Client: The target is a bacterial DUF4258 domain-containing protein: MKLIYRKHAIIRMFERGIRDEDIRWVLSSGEIISDYPNDSPYPSRLILGWVDKNPIHVLTAQAEDDQMIVITAYRPDSKLWESDFKRKRP

The starting nanobody is: DVQLVESGGGLVQAGGSLRLSCAASGFTFSDDLMYWGRQAPGKGREWVSFIDESGSYTAYASSVKGRFTISRDNAKNTLYLQMNNLKPEDTALYYCAKFSQLGEYYSYDSWGQGTQVTVSS

In silico complex, binder last:
Amino acid sequence: MKLIYRKHAIIRMFERGIRDEDIRWVLSSGEIISDYPNDSPYPSRLILGWVDKNPIHVLTAQAEDDQMIVITAYRPDSKLWESDFKRKRP
Amino acid sequence: DVQLVESGGGLVQAGGSLRLSCAASGFTFSDDLMYWGRQAPGKGREWVSFIDESGSYTAYASSVKGRFTISRDNAKNTLYLQMNNLKPEDTALYYCAKFSQLGEYYSYDSWGQGTQVTVSS
Repeated sequence: MKLIYRKHAIIRMFERGIRDEDIRWVLSSGEIISDYPNDSPYPSRLILGWVDKNPIHVLTAQAEDDQMIVITAYRPDSKLWESDFKRKRP
Repeated sequence: DVQLVESGGGLVQAGGSLRLSCAASGFTFSDDLMYWGRQAPGKGREWVSFIDESGSYTAYASSVKGRFTISRDNAKNTLYLQMNNLKPEDTALYYCAKFSQLGEYYSYDSWGQGTQVTVSS
């Protein structure tokens, strides 16, 4: 599996201190928490993973030739997300 | 062949300054996103500073913000890190690294061997 990144995702990673290895961990062991089958050019999914007890969200899409696109990544805000970080607060 | 070669490290007293350089060859330097990372003895790697292709966007780790300045000279294929007001905790192996542009996407693929910075109290 090859990871390719949107520029925005790389900028977010640096702003939030999210390393490439953290992205790989989330994609390999995380949980799909939202599915966007109508996204273009490829369907996308939001993945929740945990690094050192800290939640990370990665929005990803499967591209051709065994490539996985990292569309964005961020550390979800506990004030905006329920305690499990799977659903936004009302 | 992609090469990233760092230089400018050395021993410096606390409060001093150093300017690191990263000479790039074997790729189109102006297409790529660049960053400096560092690794202190017995610690994991951490990012230090990031710069986009044109140099119009830069970012810094909180521990170095206000003291370090990243820049690039695309005509000379060189990345720089100006380090001011150095502290003993800045002691580390400093390396440059890149994300290579692949159309509308980027891949993380290369870093240099690093240059040692040692800050004495």

Consultant: Every structure and binding effect discussed here is computed, not measured.

Client: What happens in the first round, with Tyr105 to Met in the binder's CDR3?

Consultant: The modelled interface deteriorates, so Tyr105 stays. Methionine lies against the same target residues as tyrosine, namely Ile4, Tyr5, Arg6 and Ile69, so the contacts alone don't explain the loss.

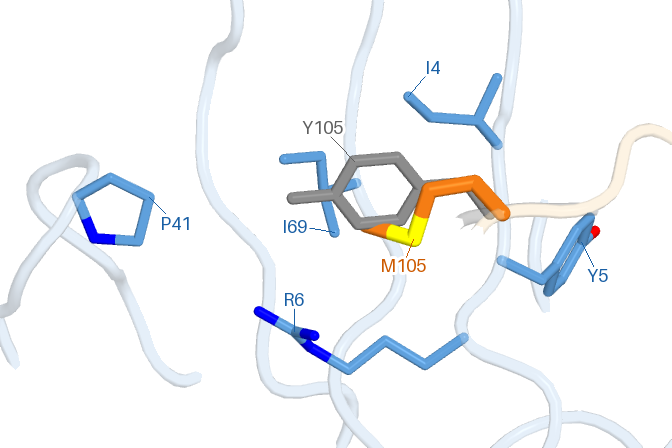
Tyr105 to Met is shown near target Ile4, Tyr5, Arg6 and Ile69, with the old side chain gray, the new one orange and target residues blue. Each close-up shows one of several predicted models, with close polar atoms joined by dashes; only those that persist from model to model count as bonds in the text.

Client: What about Tyr57 to Arg in CDR2?

Consultant: Predicted binding is about the same, and the starting design remains the baseline. Arginine keeps the packing against target Ile11 but loses tyrosine's hydrogen bond to target Glu15, and forms no salt bridge in its place. That suggests the hydrogen bond contributes little.

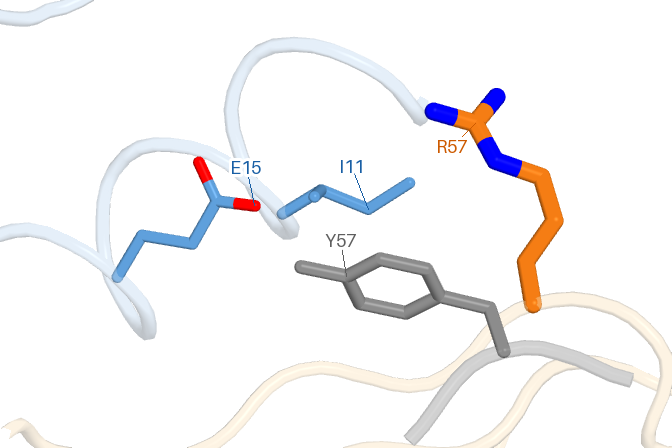
Tyr57 to Arg is shown with target Ile11 and Glu15.

Client: And Tyr105 to Gln in CDR3?

Consultant: That is predicted to weaken binding greatly, and it is dropped. Glutamine still reaches target Ile4 and Ile69 but no longer rests against Tyr5 or Arg6. Giving up that packing with no new interaction in exchange may account for the cost.

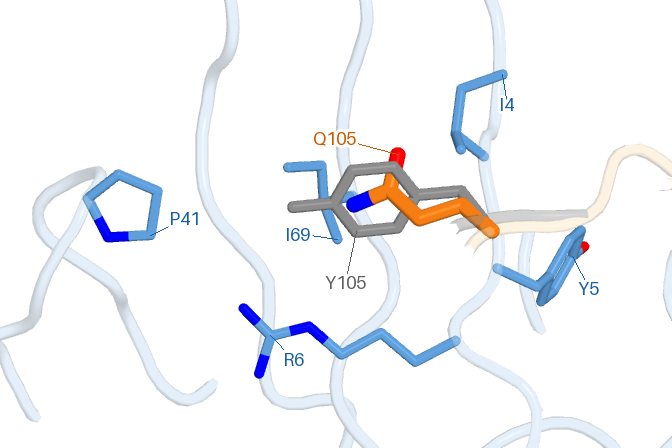
Tyr105 to Gln appears beside target Ile4, Tyr5, Arg6 and Ile69.

Client: How does Tyr108 to Leu, further along CDR3, fare?

Consultant: The modelled interface improves, and Leu108 enters the baseline. Both side chains sit against target Asp20, so no new contact accounts for the gain. A slimmer side chain may simply fit there more easily than a ring.

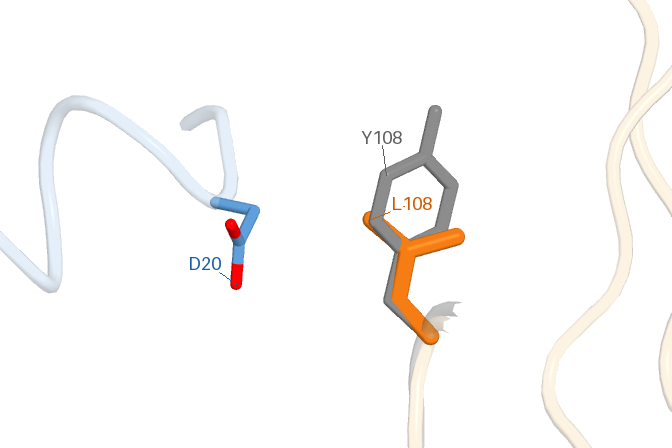
Tyr108 to Leu is shown next to target Asp20.

Client: The next round combines Tyr57 to Gln in CDR2 with Leu102 to Val, Tyr106 to Trp and Ser107 to Arg in CDR3. What is the result?

Consultant: The set is computed to be favorable, and all four changes carry forward. Val102 settles against target Ile4, where leucine only grazes Lys2 and Ile4. Trp106 preserves tyrosine's backbone hydrogen bond with target Tyr5 and offers a larger ring to the same target Lys7 and Ile10.

Gln57 gives up the bond to target Glu15 and only brushes Lys7 and Ile11, while Arg107, like serine, hardly meets the target. The binder's framework Trp47 also gains a hydrogen bond to the backbone of target Ile18. Since the changes arrive together, none can take the credit alone.

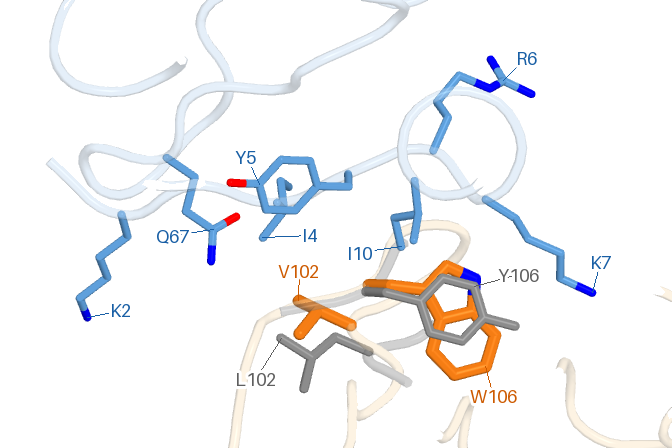
Tyr106 to Trp and Leu102 to Val are shown with target Lys2, Ile4, Tyr5, Lys7 and Ile10.

Client: What does Phe99 to Tyr in CDR3 do?

Consultant: It is computed to be roughly neutral, so Phe99 stays. The ring still lies against target Tyr5 and Ile10, and its new hydroxyl hydrogen-bonds to target Asp20. However, binder Trp47 loses its bond to target Ile18, and binder Val102 its packing against target Ile4. The gain and losses may cancel.

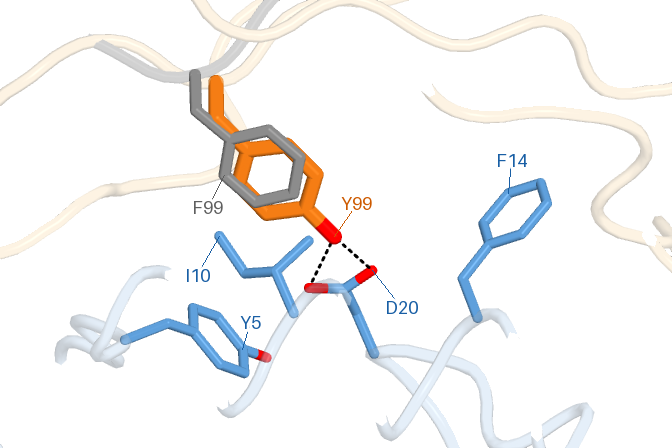
Phe99 to Tyr appears among target Tyr5, Ile10, Phe14 and Asp20.

Client: Suppose Phe50 to Lys in CDR2 comes with Phe99 to Tyr, Tyr105 to Phe and Arg107 to Tyr in CDR3?

Consultant: The modelled interface deteriorates sharply, and the baseline stands. Binder Phe50 covers a hydrophobic patch on a target helix, made of Ile10, Ile11 and Phe14, whereas lysine reaches only Phe14. Phe105 keeps tyrosine's contacts, Tyr99 again bonds to target Asp20, and Tyr107 leans on target Ile4.

Elsewhere, binder Ala59 meets target Phe14, while the binder's Trp47 hydrogen bond and Val102 packing disappear again. Putting a charge on the hydrophobic patch is a plausible culprit, though this round doesn't isolate it.

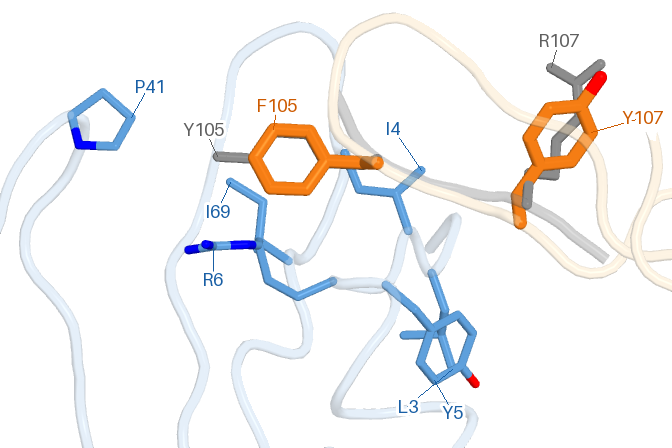
Tyr105 to Phe and Arg107 to Tyr are shown with target Leu3, Ile4, Tyr5, Arg6 and Ile69.

Client: At those same positions, what about Phe50 to Val, Phe99 to Asp, Tyr105 to Asp and Arg107 to Leu?

Consultant: Together they are computed to be highly unfavorable, and none is kept. The binder has no reliable predicted placement, so new contacts can't be described. Three aromatic rings that cover largely nonpolar target surface become a small valine and two charged aspartates, which probably removes too much packing.

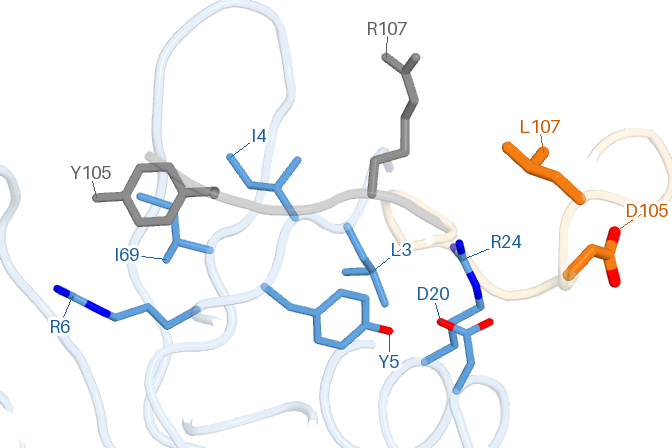
Tyr105 to Asp and Arg107 to Leu are laid onto the earlier design's pose, near target Leu3, Ile4, Tyr5, Arg6 and Ile69.

Client: And Trp106 to Asp on its own, in CDR3?

Consultant: It is predicted to weaken binding severely, so Trp106 remains. The backbone hydrogen bond with target Tyr5 survives, as it uses no side-chain atoms. But the short, charged aspartate loses the ring's packing against target Lys7 and Ile10, and binder Phe99 loses its packing against target Tyr5. The backbone bond apparently needs side-chain packing around it.

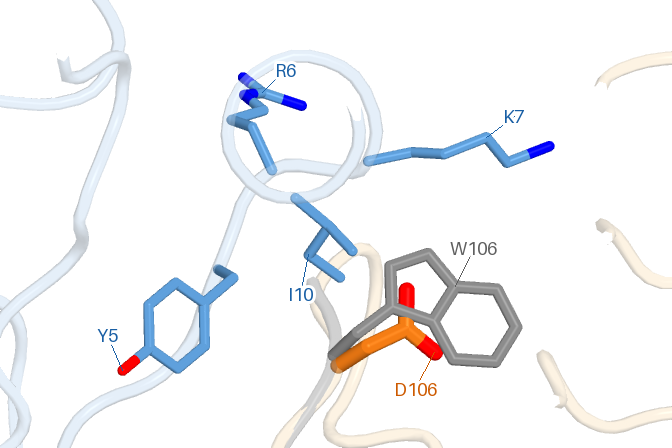
Trp106 to Asp is shown with target Tyr5, Arg6, Lys7 and Ile10.

Client: What comes of Tyr35 to Leu in CDR1, Phe50 to Arg and Asp52 to Tyr in CDR2, and Tyr105 to Arg in CDR3?

Consultant: The modelled interface deteriorates greatly, and the set is discarded. No dependable bound arrangement emerges. In the baseline, binder Tyr35 and Phe50 both press on target Phe14, binder Tyr105 lies along target Arg6, and binder Asp52 just grazes target Lys7. Uncovering Phe14 or bringing a positive charge near Arg6 could each hurt, but the effects can't be separated.

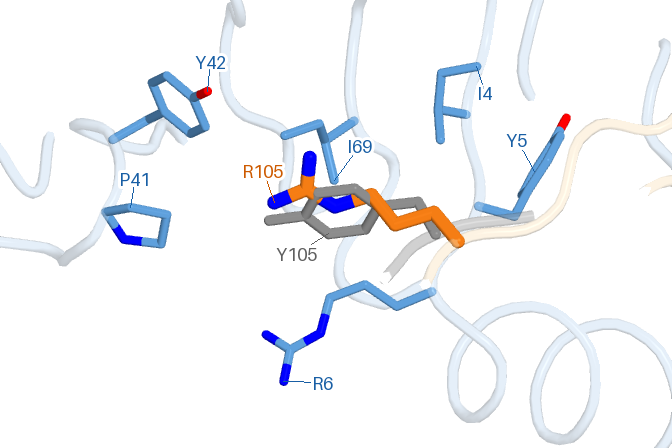
Tyr105 to Arg appears with target Ile4, Tyr5, Arg6, Tyr42 and Ile69.

Client: How about Leu108 to Met in CDR3?

Consultant: This is predicted to strengthen binding, and Met108 joins the baseline. It rests against target Asp20 just as leucine does. The new packing appears elsewhere, between binder Asp52 and target Lys7 and between binder Ala59 and target Ile11. Perhaps the flexible, unbranched methionine lets the nanobody settle closer to the helix.

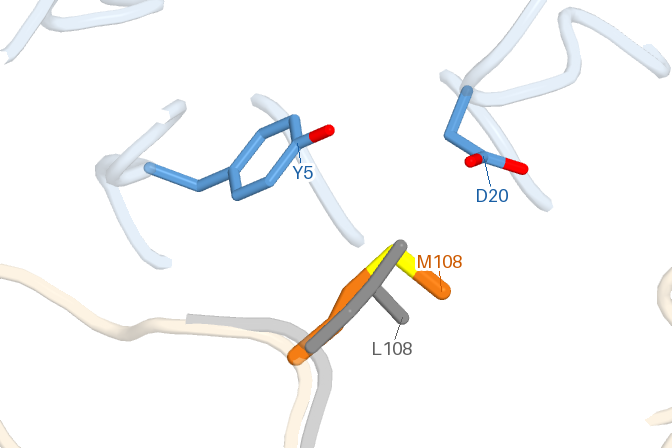
Leu108 to Met is shown beside target Tyr5 and Asp20.

Client: What follows from Asp52 to Lys in CDR2?

Consultant: The change is computed to be unfavorable, so Asp52 is retained. Aspartate lies against target Lys7 and forms a salt bridge with it, whereas lysine puts two positive charges close together. Swapping attraction for repulsion likely explains the loss. Binder Trp47 also loses its packing against target Met13, and binder Ala59 shifts from target Ile11 to Phe14.

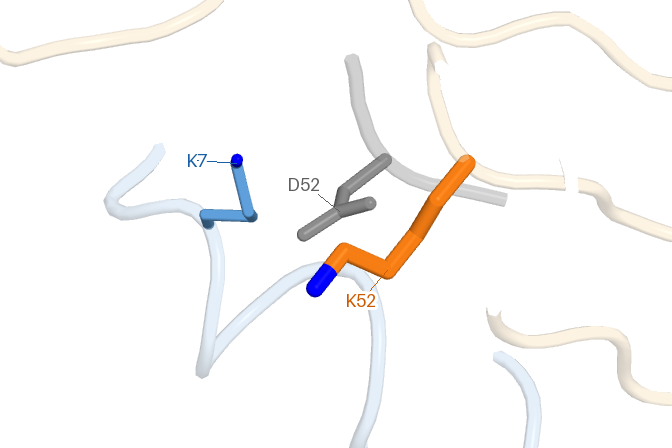
Asp52 to Lys is shown next to target Lys7.

Client: And Asp31 to Arg in CDR1?

Consultant: Predicted binding is essentially unchanged, and the baseline keeps Asp31. Neither side chain makes lasting contact with the target, which is presumably why this charge reversal matters so little.

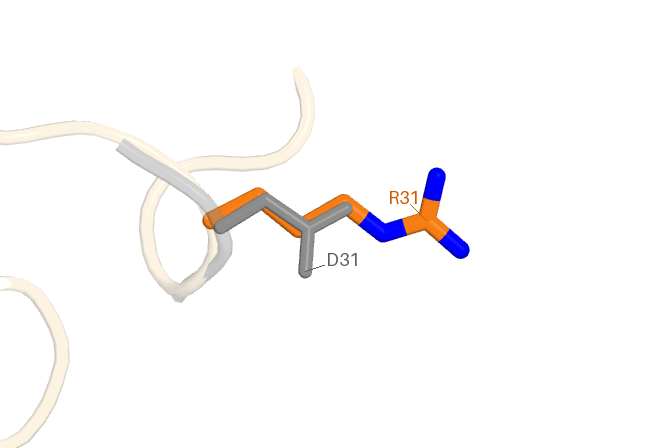
Asp31 to Arg is shown with no target residue close enough to draw.

Client: What about a round with Tyr35 to Asn in CDR1, Phe50 to Met and Ala59 to Val in CDR2, and Trp106 to Ser in CDR3?

Consultant: That combination is predicted to weaken binding drastically and is set aside. The binder's position on the target becomes uncertain. In the baseline, these four residues collectively cover target Lys7, Ile10, Ile11 and Phe14. Taking three rings off that helix face probably leaves too little to hold it, though each change's share is unknown.

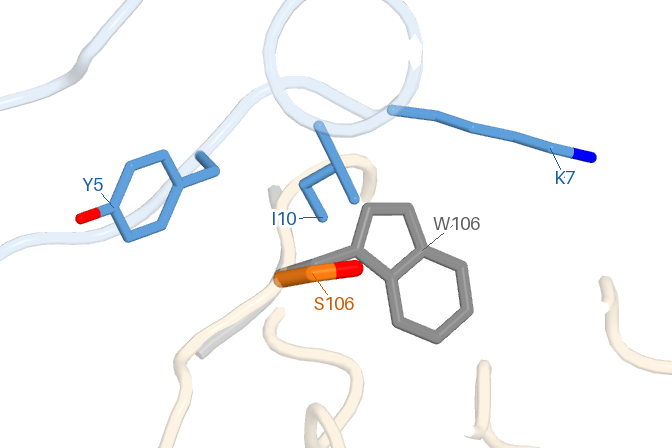
Trp106 to Ser appears with target Tyr5, Lys7 and Ile10.

Client: What does Tyr105 to Asn do in CDR3?

Consultant: The modelled interface holds about level, and Tyr105 stays. Of tyrosine's packing against target Ile4, Tyr5, Arg6 and Ile69, asparagine retains only Ile4, but it adds a hydrogen bond to Arg6. That bond may supply compensation that methionine and glutamine lack, although those are compared with an earlier baseline.

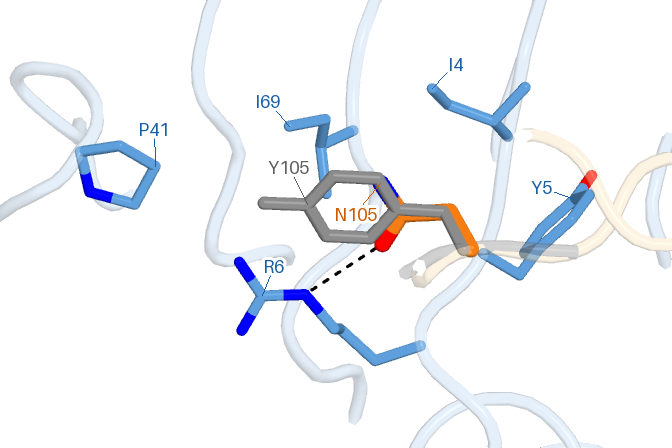
Tyr105 to Asn is shown with target Ile4, Tyr5, Arg6 and Ile69.

Client: And Leu33 to Phe in CDR1?

Consultant: It is computed to make little difference, so Leu33 remains. Phenylalanine keeps leucine's contact with target Lys7 and also reaches target Ile10, while binder Gln57 gains packing and a hydrogen bond with Lys7. In exchange, that lysine loses its salt bridge with binder Glu53 and its packing with binder Trp106. It seems to trade partners for no net gain.

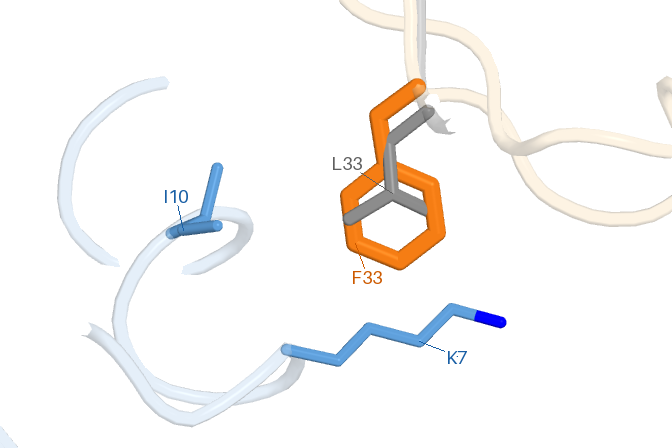
Leu33 to Phe is shown beside target Lys7 and Ile10.

Client: Which design comes out best overall?

Consultant: The one carrying Tyr57 to Gln, Leu102 to Val, Tyr106 to Trp, Ser107 to Arg and Tyr108 to Met. It is predicted to bind far better than the start, and its interface is modelled with confidence. Its sequence is: DVQLVESGGGLVQAGGSLRLSCAASGFTFSDDLMYWGRQAPGKGREWVSFIDESGSQTAYASSVKGRFTISRDNAKNTLYLQMNNLKPEDTALYYCAKFSQVGEYWRMDSWGQGTQVTVSS

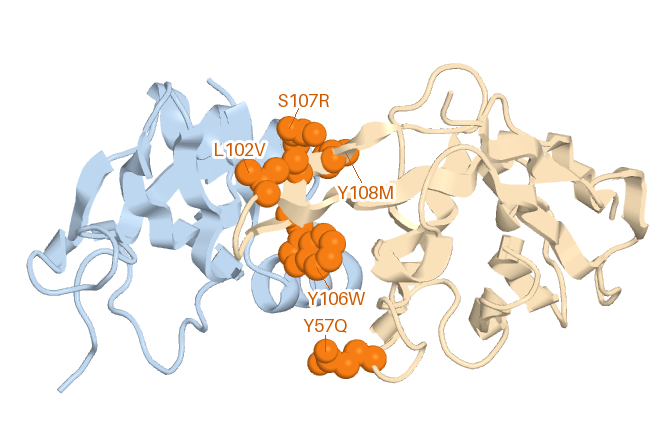
The whole final complex is shown with the target pale blue, the binder pale orange and side chains that differ from the start as orange spheres.

Client: So what does this target want from a binder?

Consultant: The predictions favor aromatic cover for the target's helix face at Lys7, Ile10, Ile11 and Phe14, supplied by binder Tyr35, Trp47, Phe50, Phe99 and Trp106. The evidence is most direct for a large ring at 106, whose backbone also pairs with target Tyr5. Positions 35 and 50 change only in groups, and 47 is never varied. Negative charge beside target Lys7 is favored too, with binder Asp52 and Glu53 forming salt bridges.

Along the target's strand from Ile4 to Arg6, the predictions favor tyrosine's broad packing at binder position 105, with a hydrogen-bonding asparagine about equal. At binder position 108, next to target Asp20, they prefer methionine to leucine and leucine to tyrosine. Binder positions 31, 33 and 57 look more tolerant.

They argue against lysine at binder position 52, aspartate at 106, methionine or glutamine at 105, and removing several interface rings at once. They also give little reward for a new hydrogen bond when it comes at the expense of other contacts.